The target is a MarR-type helix-turn-helix domain protein, from a family best known as bacterial transcriptional regulators. Its binding site here is a helical surface that mixes hydrophobic and charged side chains.

Target sequence: MLKDLTPQNEAADYRLEEQIGFKLRLANQKHLEVFARLMPDVTPTQFAVVAKLRDEGTISQNHLGRLVGMDAATTKGVVDRLRKKGLLHSTPSQTDMRRLEISLTDEGRSFAEDAVVTALEISRQTVSNLTPREVERLQDLLDKL

The starting design was a 63-residue minibinder: MDVYEQLLDGHRRHGQDRWELVRLFLKLYRALPRSERREAVRAFLRAMRELFGPKGAAAALAQ

Co-folded model of the target and the binder:
Amino acid sequence: MLKDLTPQNEAADYRLEEQIGFKLRLANQKHLEVFARLMPDVTPTQFAVVAKLRDEGTISQNHLGRLVGMDAATTKGVVDRLRKKGLLHSTPSQTDMRRLEISLTDEGRSFAEDAVVTALEISRQTVSNLTPREVERLQDLLDKL
Amino acid sequence: MDVYEQLLDGHRRHGQDRWELVRLFLKLYRALPRSERREAVRAFLRAMRELFGPKGAAAALAQ
């Protein structure tokens, strides 16, 4: 004789760990932890600035802030810290000497190039449980959001 | 065959996707003498831009 089974409670089927928002938060948390371990000399924001300057070359500090989504005070702080590290330098604009133009130093360009491999390794470790095909699919799906 | 050409061949002749090319590059990079590694990175970025456009190189650096 089989035991009589209780009907499943639909409210009990709701699980936080199954929600997409929670999964995205955990994935991002893994990425940030790998980043901090492999690239401890800069924050993700500082790295984004260095990478953007490599792509753009010389740009105004205001333009840099817009490109990386930072307000003026935050942008100045990040630029100041990277300048103290010797990775970028600023020069007065030729059209307005009170405005700064920002570019990588030779050391900054070298750091950015060396950081490519580290950034790729951060990505590899973040998705280490996935096959290359699964990674491509995941990136495609994230791009659709 | 240099890093740039191997990456182009990987995609064009062997159908390797972007992530497979990243893994190929890391393997080639680790096998190179230190003096050649910076040029290999430039070759990688150039190849990824050639194959996948500006986003290809940027996506490889994405956080």

All structures and binding changes here were predicted by computer, not measured at the bench. Each variant made one substitution in the binder and was compared with the working design, meaning the best one up to that point.

Phenylalanine in place of Trp19 was predicted to be harmful. The tryptophan, in helix 2, lay against the target's Ser123, Arg124, Val127, Pro132 and Val135, whereas the variant could not be placed reliably on the target. Phenylalanine is also aromatic, but its smaller ring probably could not cover so broad a patch.

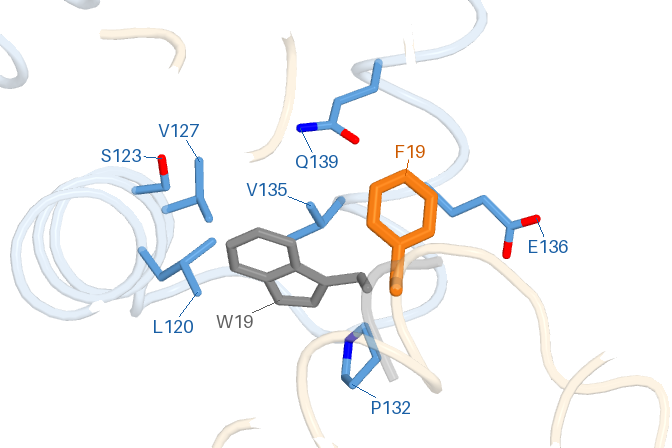
Phenylalanine (orange) in place of Trp19 (gray), with target residues in blue, including Ser123, Val127, Pro132 and Val135. These views use one predicted model apiece and draw its polar contacts as dashes; the discussion ignores those that don't recur across predictions.

Serine in place of Arg38 gave a predicted loss. From helix 3, the arginine had rested on the target's Ser110 and Glu113 and formed salt bridges with Glu113 and Asp114. With serine, no dependable binding mode emerged, plausibly because a short, neutral side chain offers that acidic patch neither reach nor charge.

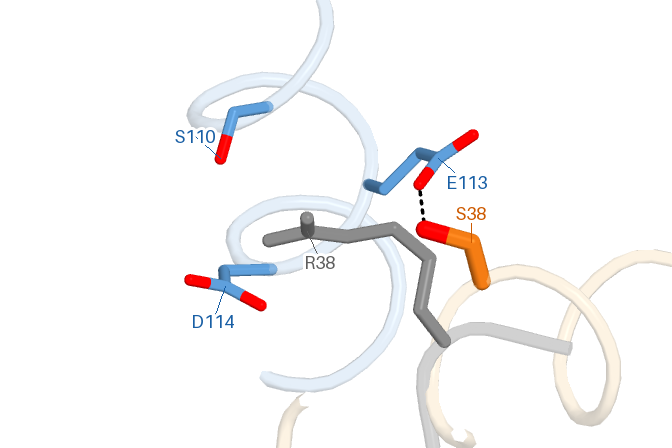
Serine in place of Arg38, with the target's Ser110, Glu113 and Asp114.

Alanine in place of Gln63, at the binder's C-terminus, was predicted to be harmful. The glutamine had only grazed the target's His31 and Ala48, yet the variant's placement was uncertain. Alanine gives up an amide that can hydrogen-bond, but such light contacts do not really explain the result.

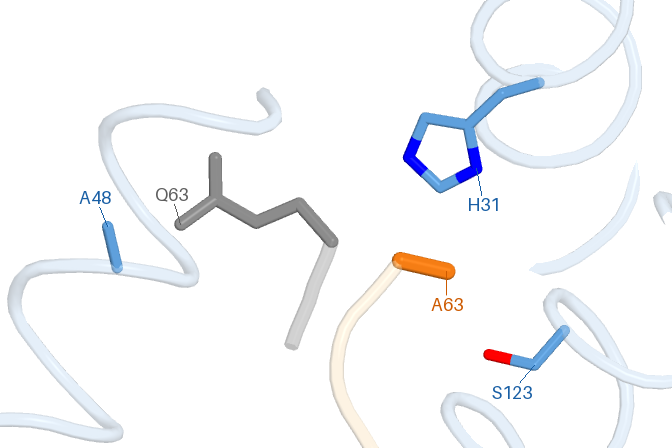
Alanine in place of Gln63, overlaid on the earlier design's pose, with the target's His31, Ala48 and Ser123.

With methionine in place of Glu20, the outcome was a predicted loss. This helix 2 glutamate made only glancing contact with the target's Pro132, and the variant yielded no convincing complex. The glutamate may have mattered to the binder's own helix or charge balance; the contacts leave that open.

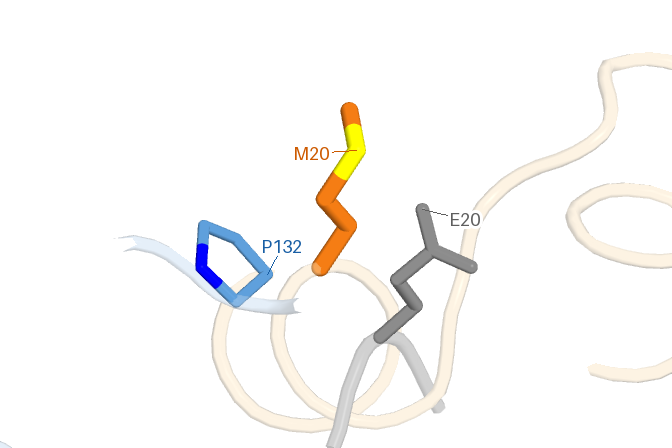
Methionine in place of Glu20, beside the target's Pro132.

Lysine in place of Val41 was predicted to be harmful. The valine, in helix 3, sat against the target's Val116, and with lysine the binder had no well-defined position. Acidic target residues lie nearby, but the cost of pushing a long, charged side chain into a hydrophobic contact probably outweighed any attraction to them.

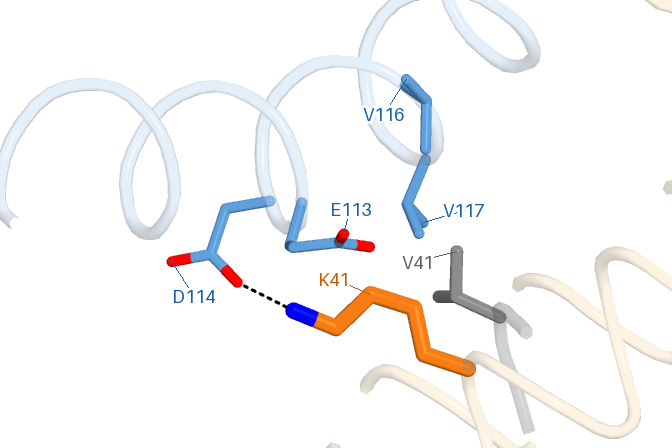
Lysine in place of Val41, with the target's Glu113, Asp114, Val116 and Val117.

Aspartate in place of Ser35 brought a predicted loss. This helix 3 serine had no consistent contact with the target, so the contacts cannot say why the variant failed to dock reliably. The starting sequence remained the working design.

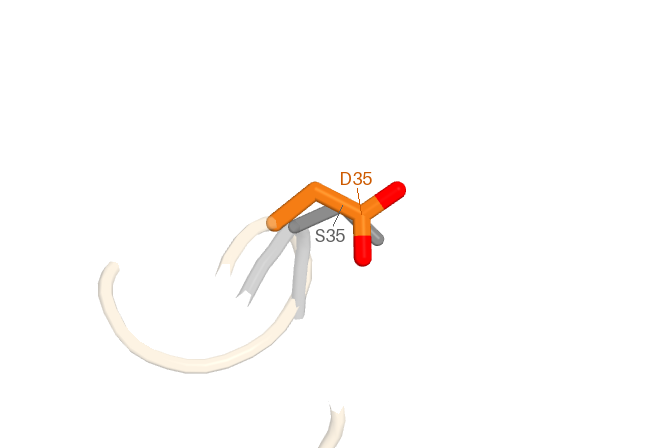
Aspartate in place of Ser35, overlaid on the earlier design's pose, with no target residue near enough to draw.

Histidine in place of Arg30 was predicted to be helpful. The helix 2 arginine had formed a salt bridge with the target's Glu121, but it also sat near the target's positively charged Arg124. Histidine made no lasting target contact, while elsewhere the binder's Leu61 picked up the target's Ala51. Relieving the repulsion may have been worth more than the salt bridge, a reason to check all of a charged residue's neighbors. His30 was carried forward.

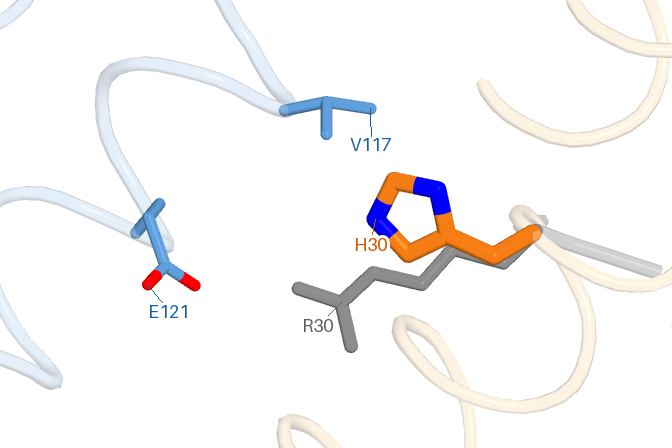
Histidine in place of Arg30, with the target's Val117 and Glu121.

Valine in place of Arg38 produced a large predicted loss. In the working design, the arginine was salt-bridged to the target's Asp114; with valine, the complex could not be modelled with confidence. Since both a small polar residue and a hydrophobic one fared poorly here, the long, positively charged side chain is probably what mattered.

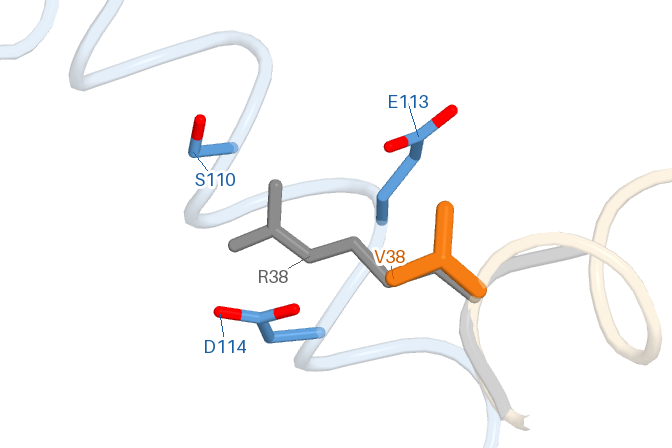
Valine in place of Arg38, overlaid on the earlier design's pose, with the target's Ser110, Glu113 and Asp114.

Alanine in place of Asp17 gave a predicted gain. The aspartate, in the loop before helix 2, only brushed the target's Pro132, Arg133 and Glu136, and in the starting design its negative charge had sat close to that of Glu136. Alanine settled against that glutamate, suggesting that removing the like charge let the loop fit more comfortably. Ala17 joined His30 in the working design.

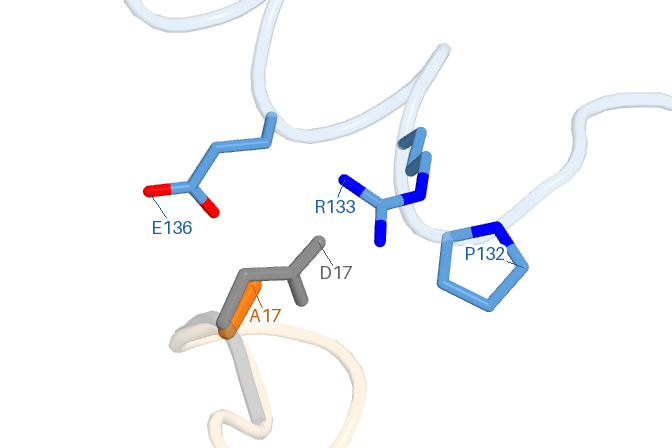
Alanine in place of Asp17, with the target's Pro132, Arg133 and Glu136.

Alanine in place of Leu61 was predicted to be harmless, with no real gain either. The helix 4 leucine leaned on the target's Arg54 and Val116, whereas alanine just skimmed the target's Ala119. The leucine's contacts apparently contributed little, so visible packing need not be essential packing. The working design kept Leu61.

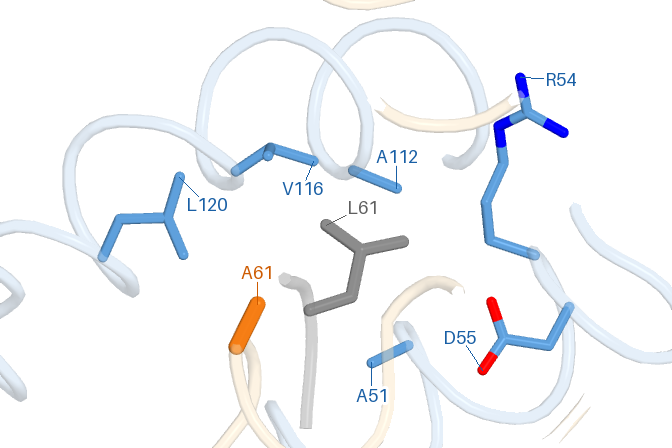
Alanine in place of Leu61, with target residues including Ala51, Arg54 and Val116.

Asparagine in place of Arg18 led to a predicted loss. At the start of helix 2, the arginine had lain against the target's Glu136 and formed a salt bridge with it. Asparagine made only a backbone hydrogen bond to that residue. The binder's Arg42 and Phe44 also lost their packing against the target's Glu113 and Val116, respectively. A positive charge seems useful beside this glutamate, though the more distant losses may have contributed.

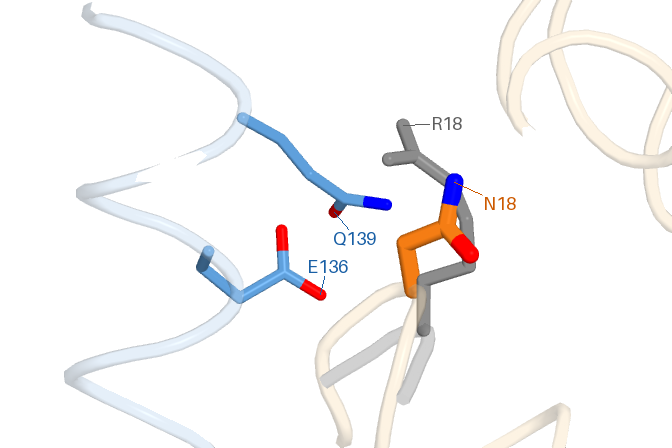
Asparagine in place of Arg18, with the target's Glu136 and Gln139.

Leucine in place of Arg23 produced a large predicted gain. The helix 2 arginine had touched the target's Pro132, while leucine lay against the target's Arg124 instead. An arginine has a nonpolar stem beneath its charged tip, so leucine could plausibly use that surface without bringing another positive charge near it. Leu23 was carried forward with Ala17 and His30.

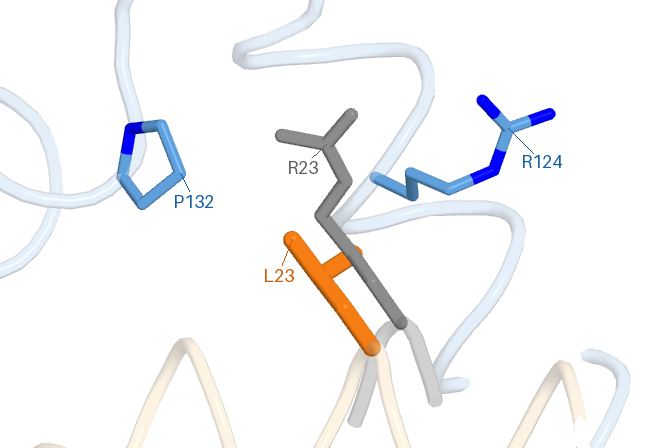
Leucine in place of Arg23, with the target's Arg124 and Pro132.

Serine in place of Val22 left predicted binding about the same. Either side chain reached from helix 2 to the target's Leu120. In the variant, the binder's Val41 also met the target's Glu113, and the binder's Leu45 met the target's Arg54. These additions may have offset serine's poorer match to a hydrophobic partner. Val22 stayed.

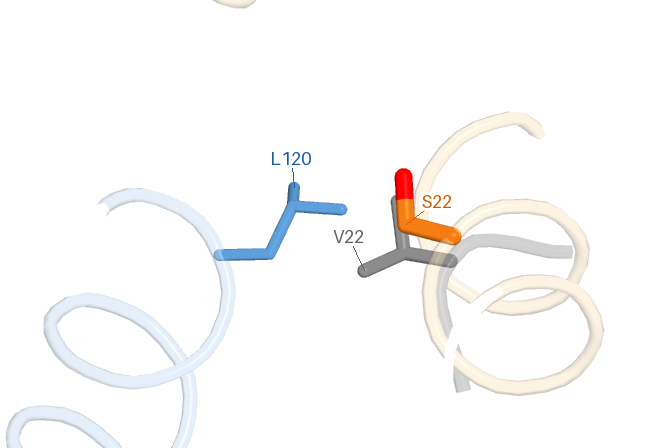
Serine in place of Val22, beside the target's Leu120.

Leucine in place of Ala60 was predicted to be neutral and was not kept. The helix 4 alanine sat at the fringe of the interface, near the target's Ala119 and Leu120. Leucine still only grazed Leu120, and the binder's Leu61 lost contact with the target's Ala51. The extra bulk apparently found nothing useful to fill.

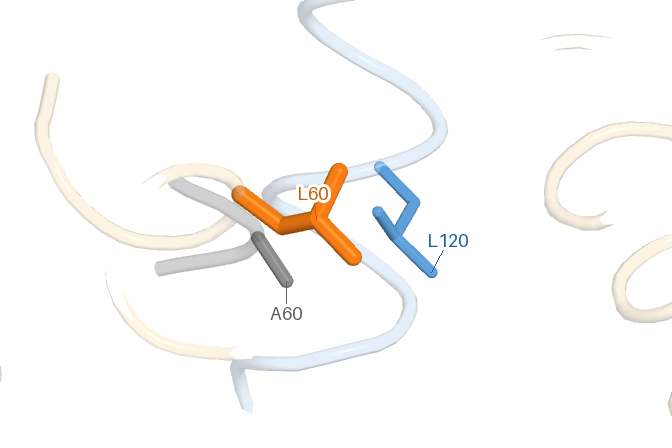
Leucine in place of Ala60, beside the target's Leu120.

Asparagine in place of Lys55 brought neither a predicted gain nor a loss. Neither residue engaged the target consistently from this helix 4 position, which fits that indifference. Elsewhere, packing against the target's Glu113 passed from the binder's Arg42 to its Arg38, and the binder's Leu61 drew away from the target's Ala51. Lys55 was retained.

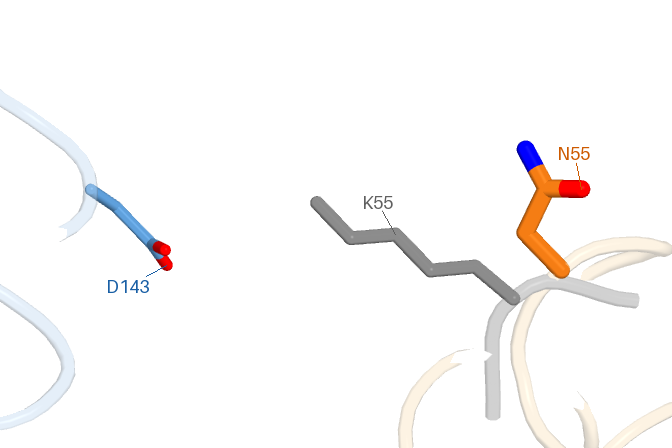
Asparagine in place of Lys55, with the target's Asp143.

Histidine in place of Leu23 was predicted to be harmful. Both residues lay against the target's Arg124, so the difference probably came from the quality of that contact. Leucine outperformed both arginine and histidine here, suggesting that the position suits an aliphatic side chain better than a charged or polar one.

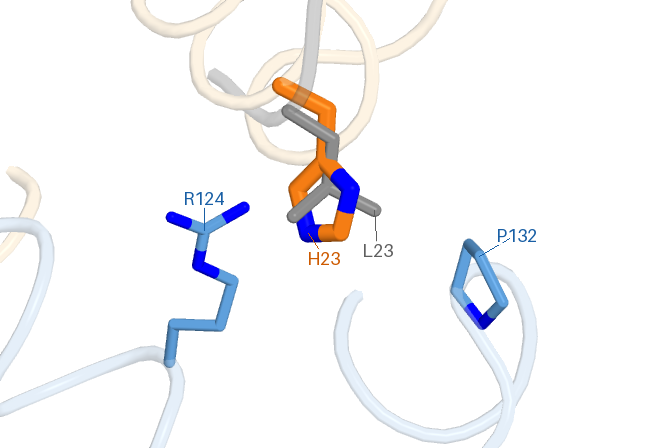
Histidine in place of Leu23, with the target's Arg124 and Pro132.

Methionine in place of Leu61 was predicted to be harmless but no improvement, and was not adopted. It preserved leucine's contacts with the target's Ala51, Arg54 and Val116 and added Ala112. As neither trimming to alanine nor extending to methionine mattered much, this position appears tolerant of size among nonpolar residues.

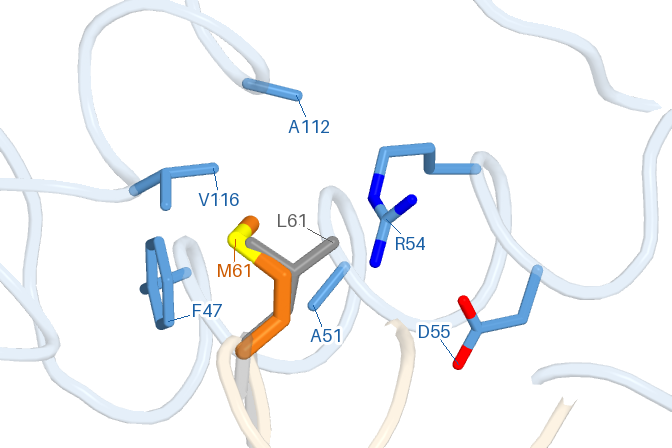
Methionine in place of Leu61, with target residues including Ala51, Arg54, Ala112 and Val116.

With histidine in place of Ala17, predicted binding was essentially unchanged, and Ala17 stayed. Both residues rested against the target's Glu136. This supports the idea that the earlier predicted gain came from removing aspartate's charge more than from alanine's small size.

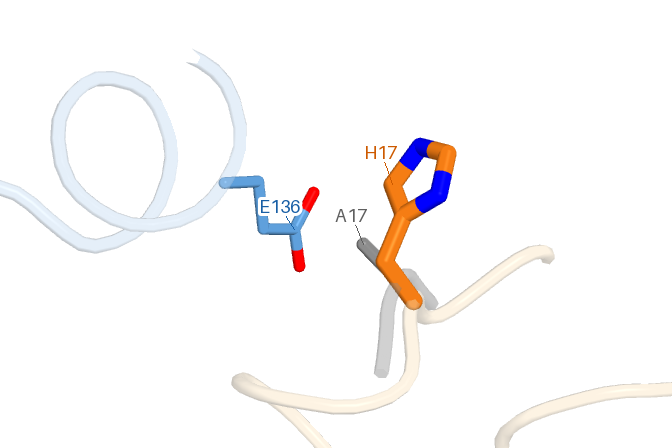
Histidine in place of Ala17, beside the target's Glu136.

The best design overall carried alanine in place of Asp17, leucine in place of Arg23 and histidine in place of Arg30. It showed a large predicted gain over the start, with a confidently modelled interface.

Final sequence: MDVYEQLLDGHRRHGQARWELVLLFLKLYHALPRSERREAVRAFLRAMRELFGPKGAAAALAQ

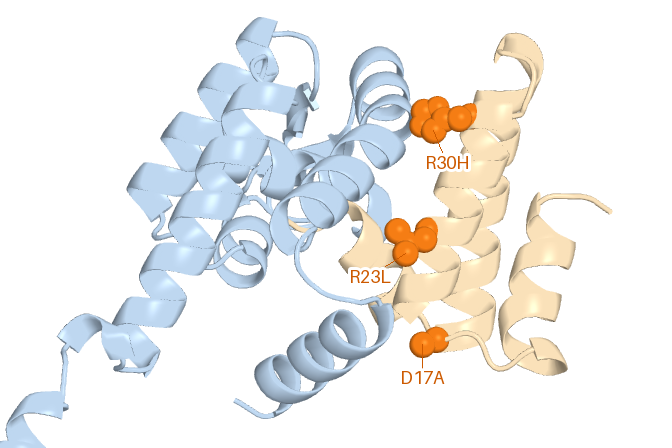
The whole final complex, with the target in pale blue, the binder in pale orange and the side chains that differ from the start as orange spheres.

For this target, the predictions favor a hydrophobic binder face over the target's Val116, Val117 and Leu120. Here it came from Val22, Phe25, Leu26 and Tyr29 in helix 2 and Val41, Phe44 and Leu45 in helix 3, though only positions 22 and 41 were varied. They also favor a large aromatic, tryptophan, at binder position 19, and an aliphatic residue at 23 against the target's Arg124. Glutamine was preferred to alanine at binder position 63; in the final model it hydrogen-bonded to the target's His31 and Ala119 backbone and lay against its Phe35 and Phe47.

Around that face, the predictions favor long, positive side chains opposite acidic spots: the binder's Arg38 and Arg42 at the target's Glu113 and Asp114 patch, and the binder's Arg18 near the target's Glu136. They argue against an acid at binder position 17, arginine at 23 or 30 near the target's Arg124, and lysine at 41, as well as, for less clear reasons, methionine at 20 and aspartate at 35. Binder positions 22, 55, 60 and 61 tolerated the substitutions tried, without predicted benefit.